Reshaping an antibody against a head-tail adaptor protein

A phenylalanine jutted from a strand of the target, its aromatic ring surrounded by antibody side chains. A tryptophan and a glutamine lay close by, and arginines gave the neighbouring surface a positive charge. The target was a head-tail adaptor protein from Phyllobacteriaceae, and the binder was an antibody Fv, a pair of heavy and light variable domains. All structures and binding effects here were predicted by a model, so experiments might show something different.

The target sequence: MAREPVDPGRLRTQFALQQLSAAPDAHGGFTEVWTHVAFVWGVVEATGPSEPVRAGDAEPVIARTIVLRADPRVQPAMRLIAGTERFIVGTVHDPDMTGRFLECRVETEVPA

The starting antibody: VH: QITLKESGPTLVKPTQTLTLTCTFSGFSMSDEDSIISWIRQPPGKALEWLASINYNDAKEYNPSLKSRLTVTKDTSKNQVVLTMTNMDPVDTATYYCAREIDPTLQYWGQGTLVTVSS VL: DIQMTQSPSSLSTSVGDRVTITCRASQDITYYLAWYQQKPGKAPKLLIYDADDLESGVASRFSGSGSGTDFTFTISSLQPEDVATYFCQQTYGSMSTFGQGTKLEIK

A model of the two together, with the target as the first chain:
Amino acid sequence: MAREPVDPGRLRTQFALQQLSAAPDAHGGFTEVWTHVAFVWGVVEATGPSEPVRAGDAEPVIARTIVLRADPRVQPAMRLIAGTERFIVGTVHDPDMTGRFLECRVETEVPA
Amino acid sequence: QITLKESGPTLVKPTQTLTLTCTFSGFSMSDEDSIISWIRQPPGKALEWLASINYNDAKEYNPSLKSRLTVTKDTSKNQVVLTMTNMDPVDTATYYCAREIDPTLQYWGQGTLVTVSS
Amino acid sequence: DIQMTQSPSSLSTSVGDRVTITCRASQDITYYLAWYQQKPGKAPKLLIYDADDLESGVASRFSGSGSGTDFTFTISSLQPEDVATYFCQQTYGSMSTFGQGTKLEIK
């Protein structure tokens, strides 16, 4: 079992939590847009061992661990924004089983 | 030293629109940990959260009041502005702006009493 | 809405006494509960967050406990400067709500 991952006084990064949704375009179809869901507090931790770069990928994927104050709205496939950094949520779990925190394995999103 | 101060009218007639400005110092809305929240307190009653805005211009509103509220920011002026439409005497309260950290309100303005009366 | 019910609504006691104030949530909020002190004419001051964590610079005579639906705020030995209204805030839901307050006075 991991140690309790954070002291509440060290959750100093504010993230905007976003979900992908469909919006009408000008041509009767849809485009995908990120819509705001909530503010969540957390911290980006140094990840464990680097994840391997996939063969054939044009751009490397960098895995990170983000510890958040627990919030039931946080789900896989959502996006966390801190300043210019964008993180796609992969897995979400309770690292110490206290219900106080969520540990998110995330990947950096390279701007388009 | 972080400070916040509310400014705006102290008397508003029913149906008018209230506009309040929060002017702050000691931090910037360009800082990644910057959320400003608006809270009100009717005389002798509980505090009620109204709206919040963060450094990325993400906004949240109290669902029961959402149709009446707009929050905006001007980062270059260190200001956040709350607009509340169709004021009614029940909206008489002290209005606060506060800096939110880890969904608690650590730094508060002094508050401004807004009375809604004919 | 998560409704917060606070008791007592007022309390009068003596310097040095132990003070206990409770909050009950209408649903399980785990530990997402804060306590504030508000003196007349002043903005609230945060004392305790996450049910039992003392805010920096707050005197150690203040403490909190509880989880789930039932929470307690304690002043271990009341001081004259502690005369104020105290209230809780749930920070679990997207719509944060506050207790109605407990006015604390000295006999």

Antibody residues are labelled heavy or light, and numbering runs sequentially along each chain rather than following an antibody scheme. At the start, heavy loops CDR-H1 and CDR-H2 covered target Phe39, Gln14 and Gly83, while CDR-H3 met target Trp41 and Arg69. The light chain also reached target Arg69, along with Ala70 and Arg100. A script chose the substitutions, and each mutant was built on and compared with the reference, meaning the best design so far.

1. Heavy Glu60Ser/light Ser94Arg ranked worse than the starting antibody. Heavy Glu60, in CDR-H2, had rested against target Phe39 and hydrogen-bonded to its backbone, while light Ser94, in CDR-L3, had only grazed target Arg73. The mutant could not be placed reliably on the target. Serine may have been too short to replace glutamate, or the new arginine may have been repelled by target Arg73, but the pairing left the cause open.

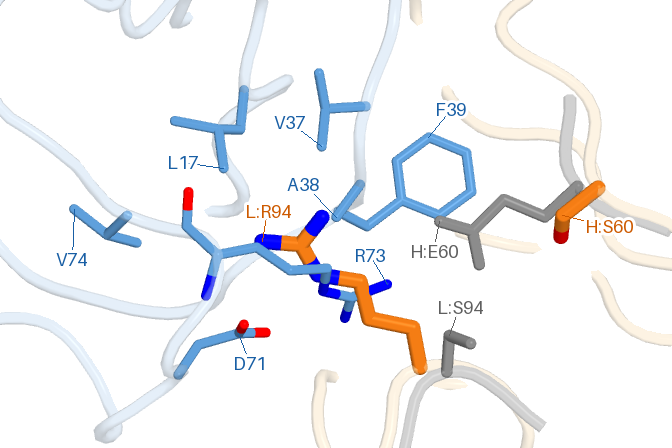
Heavy Glu60Ser/light Ser94Arg is overlaid on the reference pose near target Phe39 and Arg73, with old side chains in gray, new ones in orange and target residues in blue. Throughout, dashed lines are the polar contacts of just the one model drawn; the text goes by what most predictions agree on, which may be fewer bonds.

2. Heavy Pro103Asn was predicted to destabilize the complex and was dropped. This CDR-H3 proline had nestled against target Trp41 and Arg69, and no dependable binding geometry emerged without it. Proline both stiffens a loop and offers a nonpolar surface to an aromatic ring, so a more flexible, polar asparagine plausibly gave up both advantages.

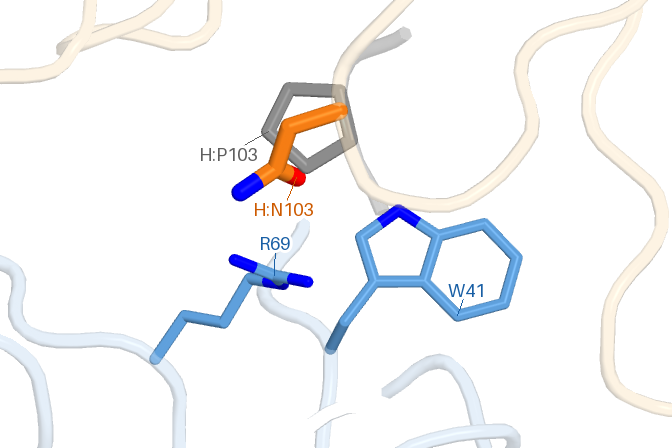
Heavy Pro103Asn is shown beside target Trp41 and Arg69.

3. Heavy Ile35Asp/Ile101Thr ranked about level with the reference, which stayed in place. In CDR-H1, heavy Ile35 had touched target Gln14, Phe39 and Trp41, whereas aspartate kept only the glutamine and added a hydrogen bond to it. Heavy position 101, in CDR-H3, skimmed target Trp41 with either side chain. New polar contacts, including a backbone hydrogen bond from heavy Glu32 to target Gln14, may have offset the lost aromatic packing.

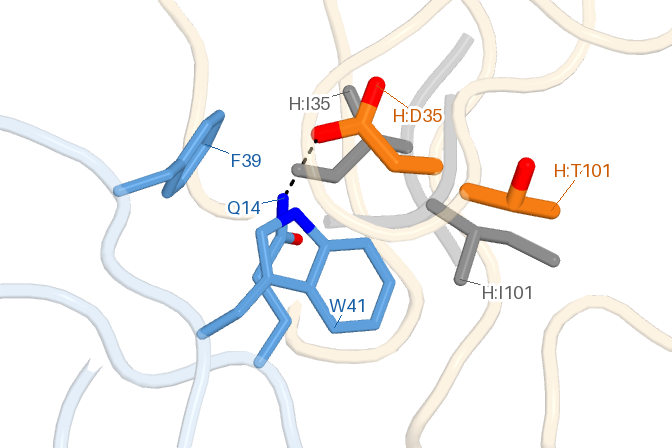
Heavy Ile35Asp/Ile101Thr appears with target Gln14, Phe39 and Trp41.

4. With heavy Ile35Trp/Glu60Met, the design ranked worse. Both original residues had leaned on target Phe39, and the mutant's placement was too uncertain to show what replaced those contacts. Tryptophan may have been too bulky beside the target's aromatic rings, and a methionine side chain could not reproduce the glutamate's hydrogen bond. Either substitution could have been responsible.

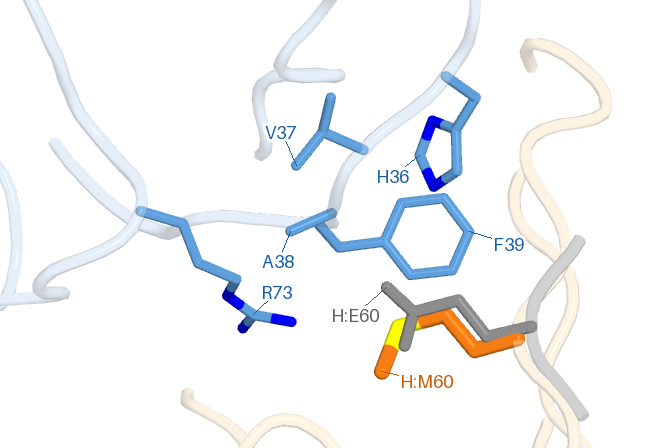
Heavy Glu60Met is overlaid on the reference pose near target His36, Ala38 and Phe39.

5. Heavy Ala58Leu made little difference to the ranking and was not kept. The CDR-H2 alanine had contacted target His36 and Phe39, but leucine met only the latter. Elsewhere, heavy Asp102 gained packing against target Arg69, while hydrogen bonds to the backbones of target Phe39 and Arg100 disappeared. Extra hydrophobic bulk seemed to rearrange the contacts without improving the overall fit.

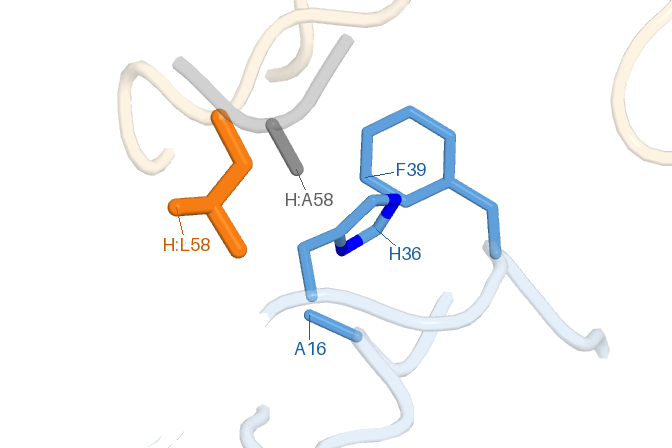
Heavy Ala58Leu is drawn with target Ala16, His36 and Phe39.

6. A less stable complex was predicted for heavy Asp102Tyr/light Tyr32Asp. Heavy Asp102, in CDR-H3, had formed a salt bridge with target Arg69. Light Tyr32, in CDR-L1, had lain against target Arg69 and Ala70 and hydrogen-bonded to the backbones of target Ala70 and Arg100. The mutant had no trustworthy bound arrangement. A short aspartate probably could not do the light tyrosine's work, though crowding by the new heavy tyrosine was also possible.

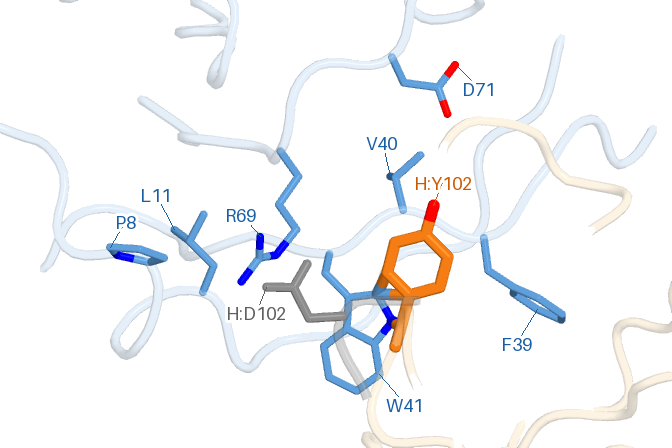
Heavy Asp102Tyr is shown among target Leu11, Trp41 and Arg69.

7. Light Tyr31Trp/Tyr92Asp ranked worse as well. Light Tyr31, in CDR-L1, had rested on target Arg100, and light Tyr92, in CDR-L3, had brushed target Pro72. The prediction did not settle on a position for the mutant. A larger ring may have fitted poorly by the arginine, or a charge may have been unwelcome by the proline, but these sparse contacts offered no firm explanation.

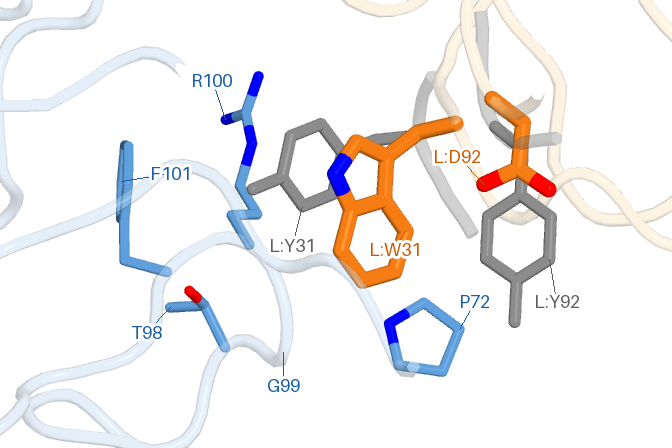
Light Tyr31Trp/Tyr92Asp appears near target Pro72 and Arg100.

8. Heavy Asp102Gly/light Asp50Ala left the ranking essentially unchanged, and the reference stood. Both aspartates, in CDR-H3 and CDR-L2 respectively, had made salt bridges with target Arg69. Glycine made no lasting contact, and alanine hardly reached the arginine. The antibody shifted and lost hydrogen bonds to the target backbone, but light Tyr31 now met target Arg69 and light Tyr92 engaged target Arg73. Those gains may have compensated, suggesting that the salt bridges were replaceable.

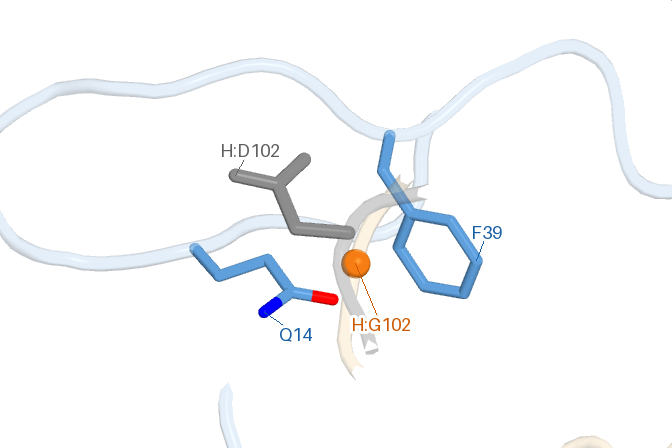
Heavy Asp102Gly is shown with target Gln14 and Phe39, the earlier antibody overlaid on the new pose.

9. Heavy Glu60Tyr was predicted to destabilize the complex. The glutamate's packing and hydrogen bond at target Phe39 gave way to an uncertain binding mode. Although an aromatic partner for phenylalanine can look attractive, this spot appeared to prefer a carboxylate able to accept a hydrogen bond. That reading also fitted the serine and methionine mutants, and here no second substitution clouded the result.

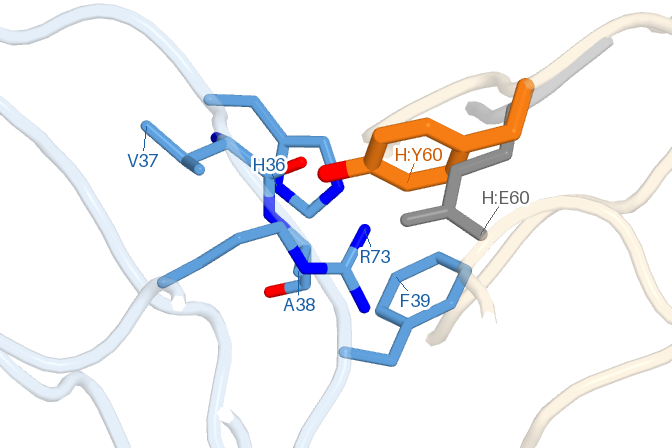
Heavy Glu60Tyr is overlaid on the reference pose beside target His36, Ala38 and Phe39.

10. Light Thr91Tyr ranked neither better nor worse and was left behind. The CDR-L3 threonine had made glancing contact with target Arg69, and tyrosine found no consistent partner. Heavy Asn54 also stopped packing against target Gln14. The light position seemed to contribute little with either side chain.

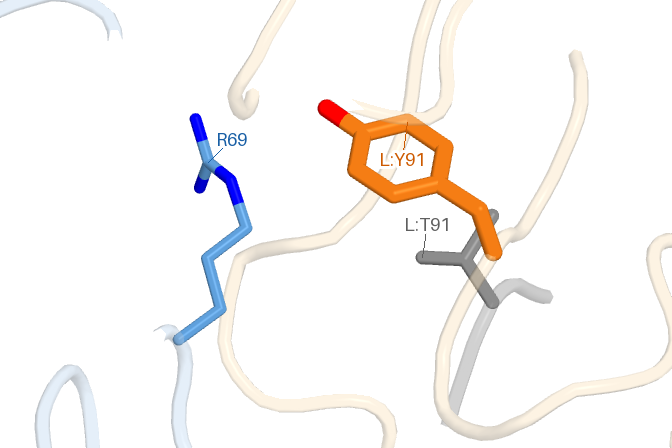
Light Thr91Tyr is drawn with target Arg69.

11. Heavy Asp102Glu ranked far better and became the reference. The aspartate's salt bridge with target Arg69 was replaced by faint contacts with target Leu11, Arg12, Trp41 and Arg69. Heavy Asn56 gained a hydrogen bond to the backbone of target Gly83, while heavy Glu60 lost its bond to target Phe39 and heavy Asn54 its packing on target Gln14. Glutamate carries the same charge one methylene farther out, which may have suited this arginine-flanked patch. Even so, the contacts alone did not explain so large a gain.

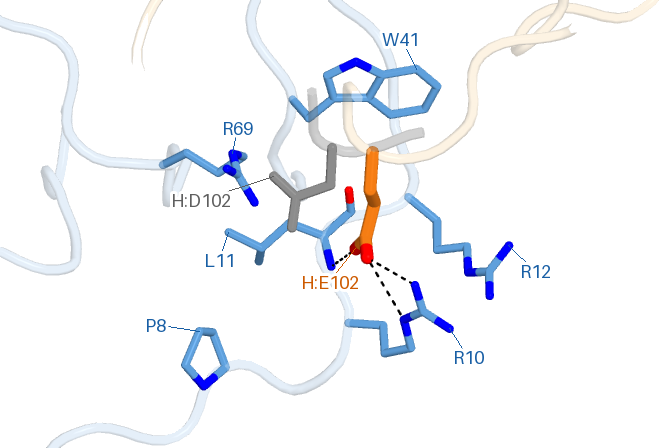
Heavy Asp102Glu is shown among target Leu11, Arg12, Trp41 and Arg69.

12. Against the new reference, heavy Glu32Asp/light Tyr49Thr ranked worse. Heavy Glu32, in CDR-H1, had lain against target Gly83, whereas the shorter aspartate merely grazed target Gln14. Light position 49, in the framework, had no persistent target contact before or after. Lost reach was one plausible cause, though removing the framework tyrosine could also have disturbed nearby loops.

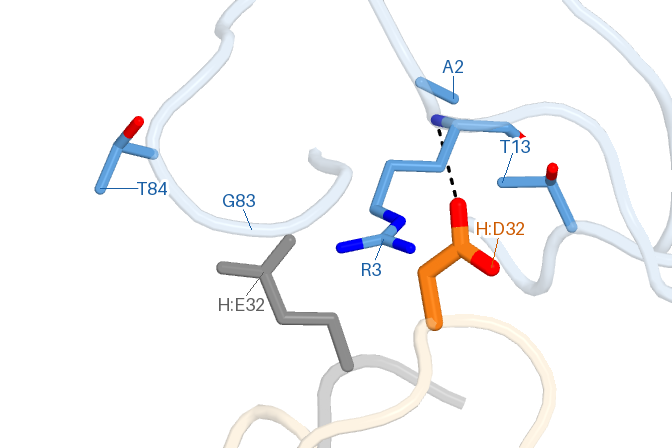
Heavy Glu32Asp appears with target Thr13, Gly83 and Thr84.

13. Heavy Ser52Tyr ranked far worse and was discarded. The small CDR-H2 serine had sat just within reach of target Phe39, and with tyrosine there the antibody could not be positioned with confidence. The likeliest reading was that a large ring had no room among the residues already surrounding the phenylalanine. A faint contact need not mean that there is space to fill.

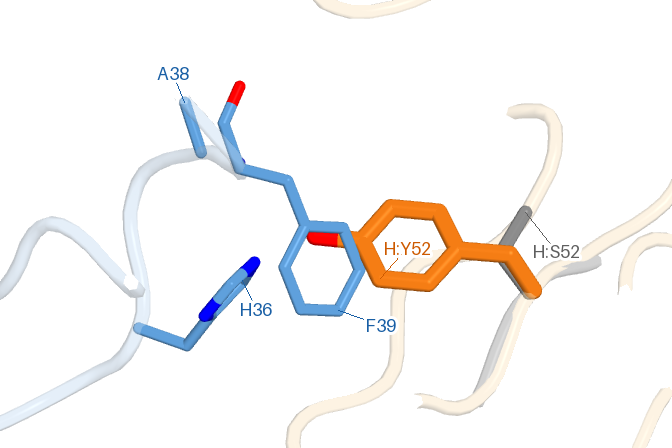
Heavy Ser52Tyr is overlaid on the reference pose near target His36, Ala38 and Phe39.

14. Heavy Ala58Ile/light Tyr31Asp was predicted to stabilize the complex, and both substitutions were carried forward. In the reference, heavy Ala58 had touched only target Phe39, while isoleucine reached target His36 too. Light Asp31 preserved the tyrosine's packing against target Arg100 and added a salt bridge. Light Tyr32 also settled against that arginine, and heavy Asp33 gained a backbone hydrogen bond with target Gln14. Charge pairing may have helped, as may isoleucine's branching near the backbone, since leucine had brought no gain there. Neither substitution was tested alone.

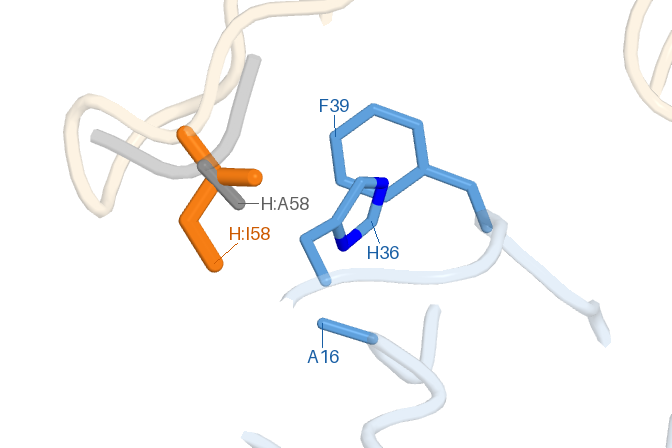
Heavy Ala58Ile is drawn beside target Ala16, His36 and Phe39.

15. Heavy Ile35Leu/light Gly93Ile ranked better and replaced the reference. Heavy Ile35 had contacted target Gln14 and Phe39, and leucine retained only the phenylalanine. In CDR-L3, light Gly93 had scarcely met target Arg73, whereas isoleucine packed against it. Light Asp50 also gained a salt bridge with target Arg100. Arginine's hydrocarbon stem can make a good partner for a nonpolar side chain, which may explain part of the gain, but the contributions could not be separated.

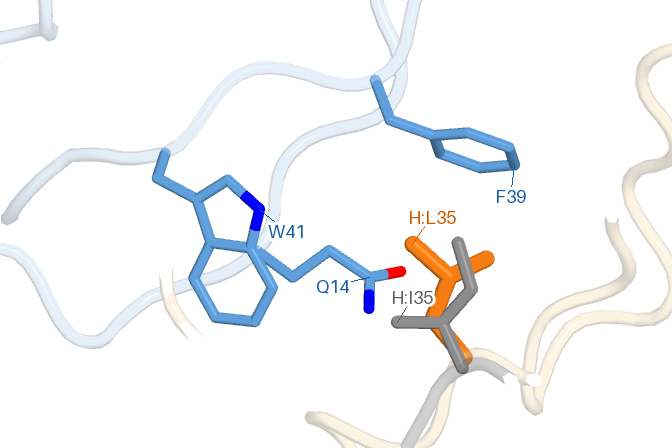
Heavy Ile35Leu is shown with target Gln14, Phe39 and Trp41.

The best design overall combined heavy Ile35Leu/Ala58Ile/Asp102Glu with light Tyr31Asp/Gly93Ile. It ranked far better than the starting antibody, and its interface was predicted with confidence.

Its sequence: VH: QITLKESGPTLVKPTQTLTLTCTFSGFSMSDEDSLISWIRQPPGKALEWLASINYNDIKEYNPSLKSRLTVTKDTSKNQVVLTMTNMDPVDTATYYCAREIEPTLQYWGQGTLVTVSS VL: DIQMTQSPSSLSTSVGDRVTITCRASQDITDYLAWYQQKPGKAPKLLIYDADDLESGVASRFSGSGSGTDFTFTISSLQPEDVATYFCQQTYISMSTFGQGTKLEIK

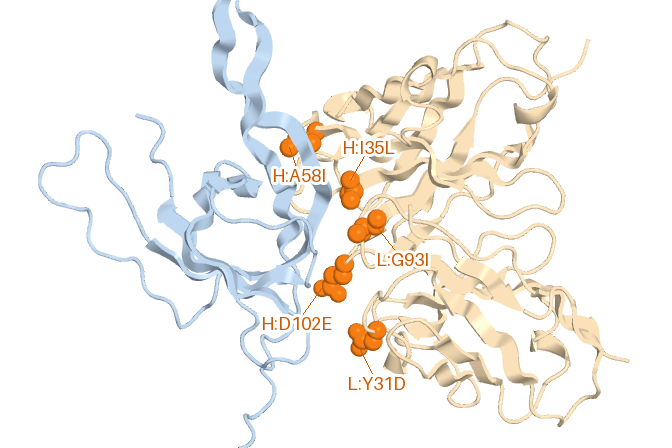
The whole final complex is shown with the target in pale blue, the antibody in pale orange and the side chains that differ from the start as orange spheres.

Around target Phe39, the predictions favored a close fit of medium-sized aliphatic residues, heavy Leu35 and Ile58, bordered by polar ones. Heavy Glu60 ended up packing against target Phe39 and hydrogen-bonding to target His36, while heavy Asn54, Tyr55 and Asn56 supplied hydrogen bonds at target Gln14 and Gly83. In CDR-H3, they favored heavy Pro103 against target Trp41 and Arg69, and above all heavy Glu102, which finally lay against target Leu11 and Arg12. That glutamate was the only improvement traced to a single substitution.

At the target's arginines, the predictions favored negative charge combined with packing. Light Asp31 paired with target Arg100, light Asp50 and Tyr32 engaged both Arg69 and Arg100 of the target, and light Ile93 covered target Arg73. They argued most directly against a bulky ring at heavy position 52 or 60 and against trading heavy Pro103 for asparagine. Paired mutants also advised caution about tryptophan at heavy position 35, shortening heavy Glu32 or giving up light Tyr32.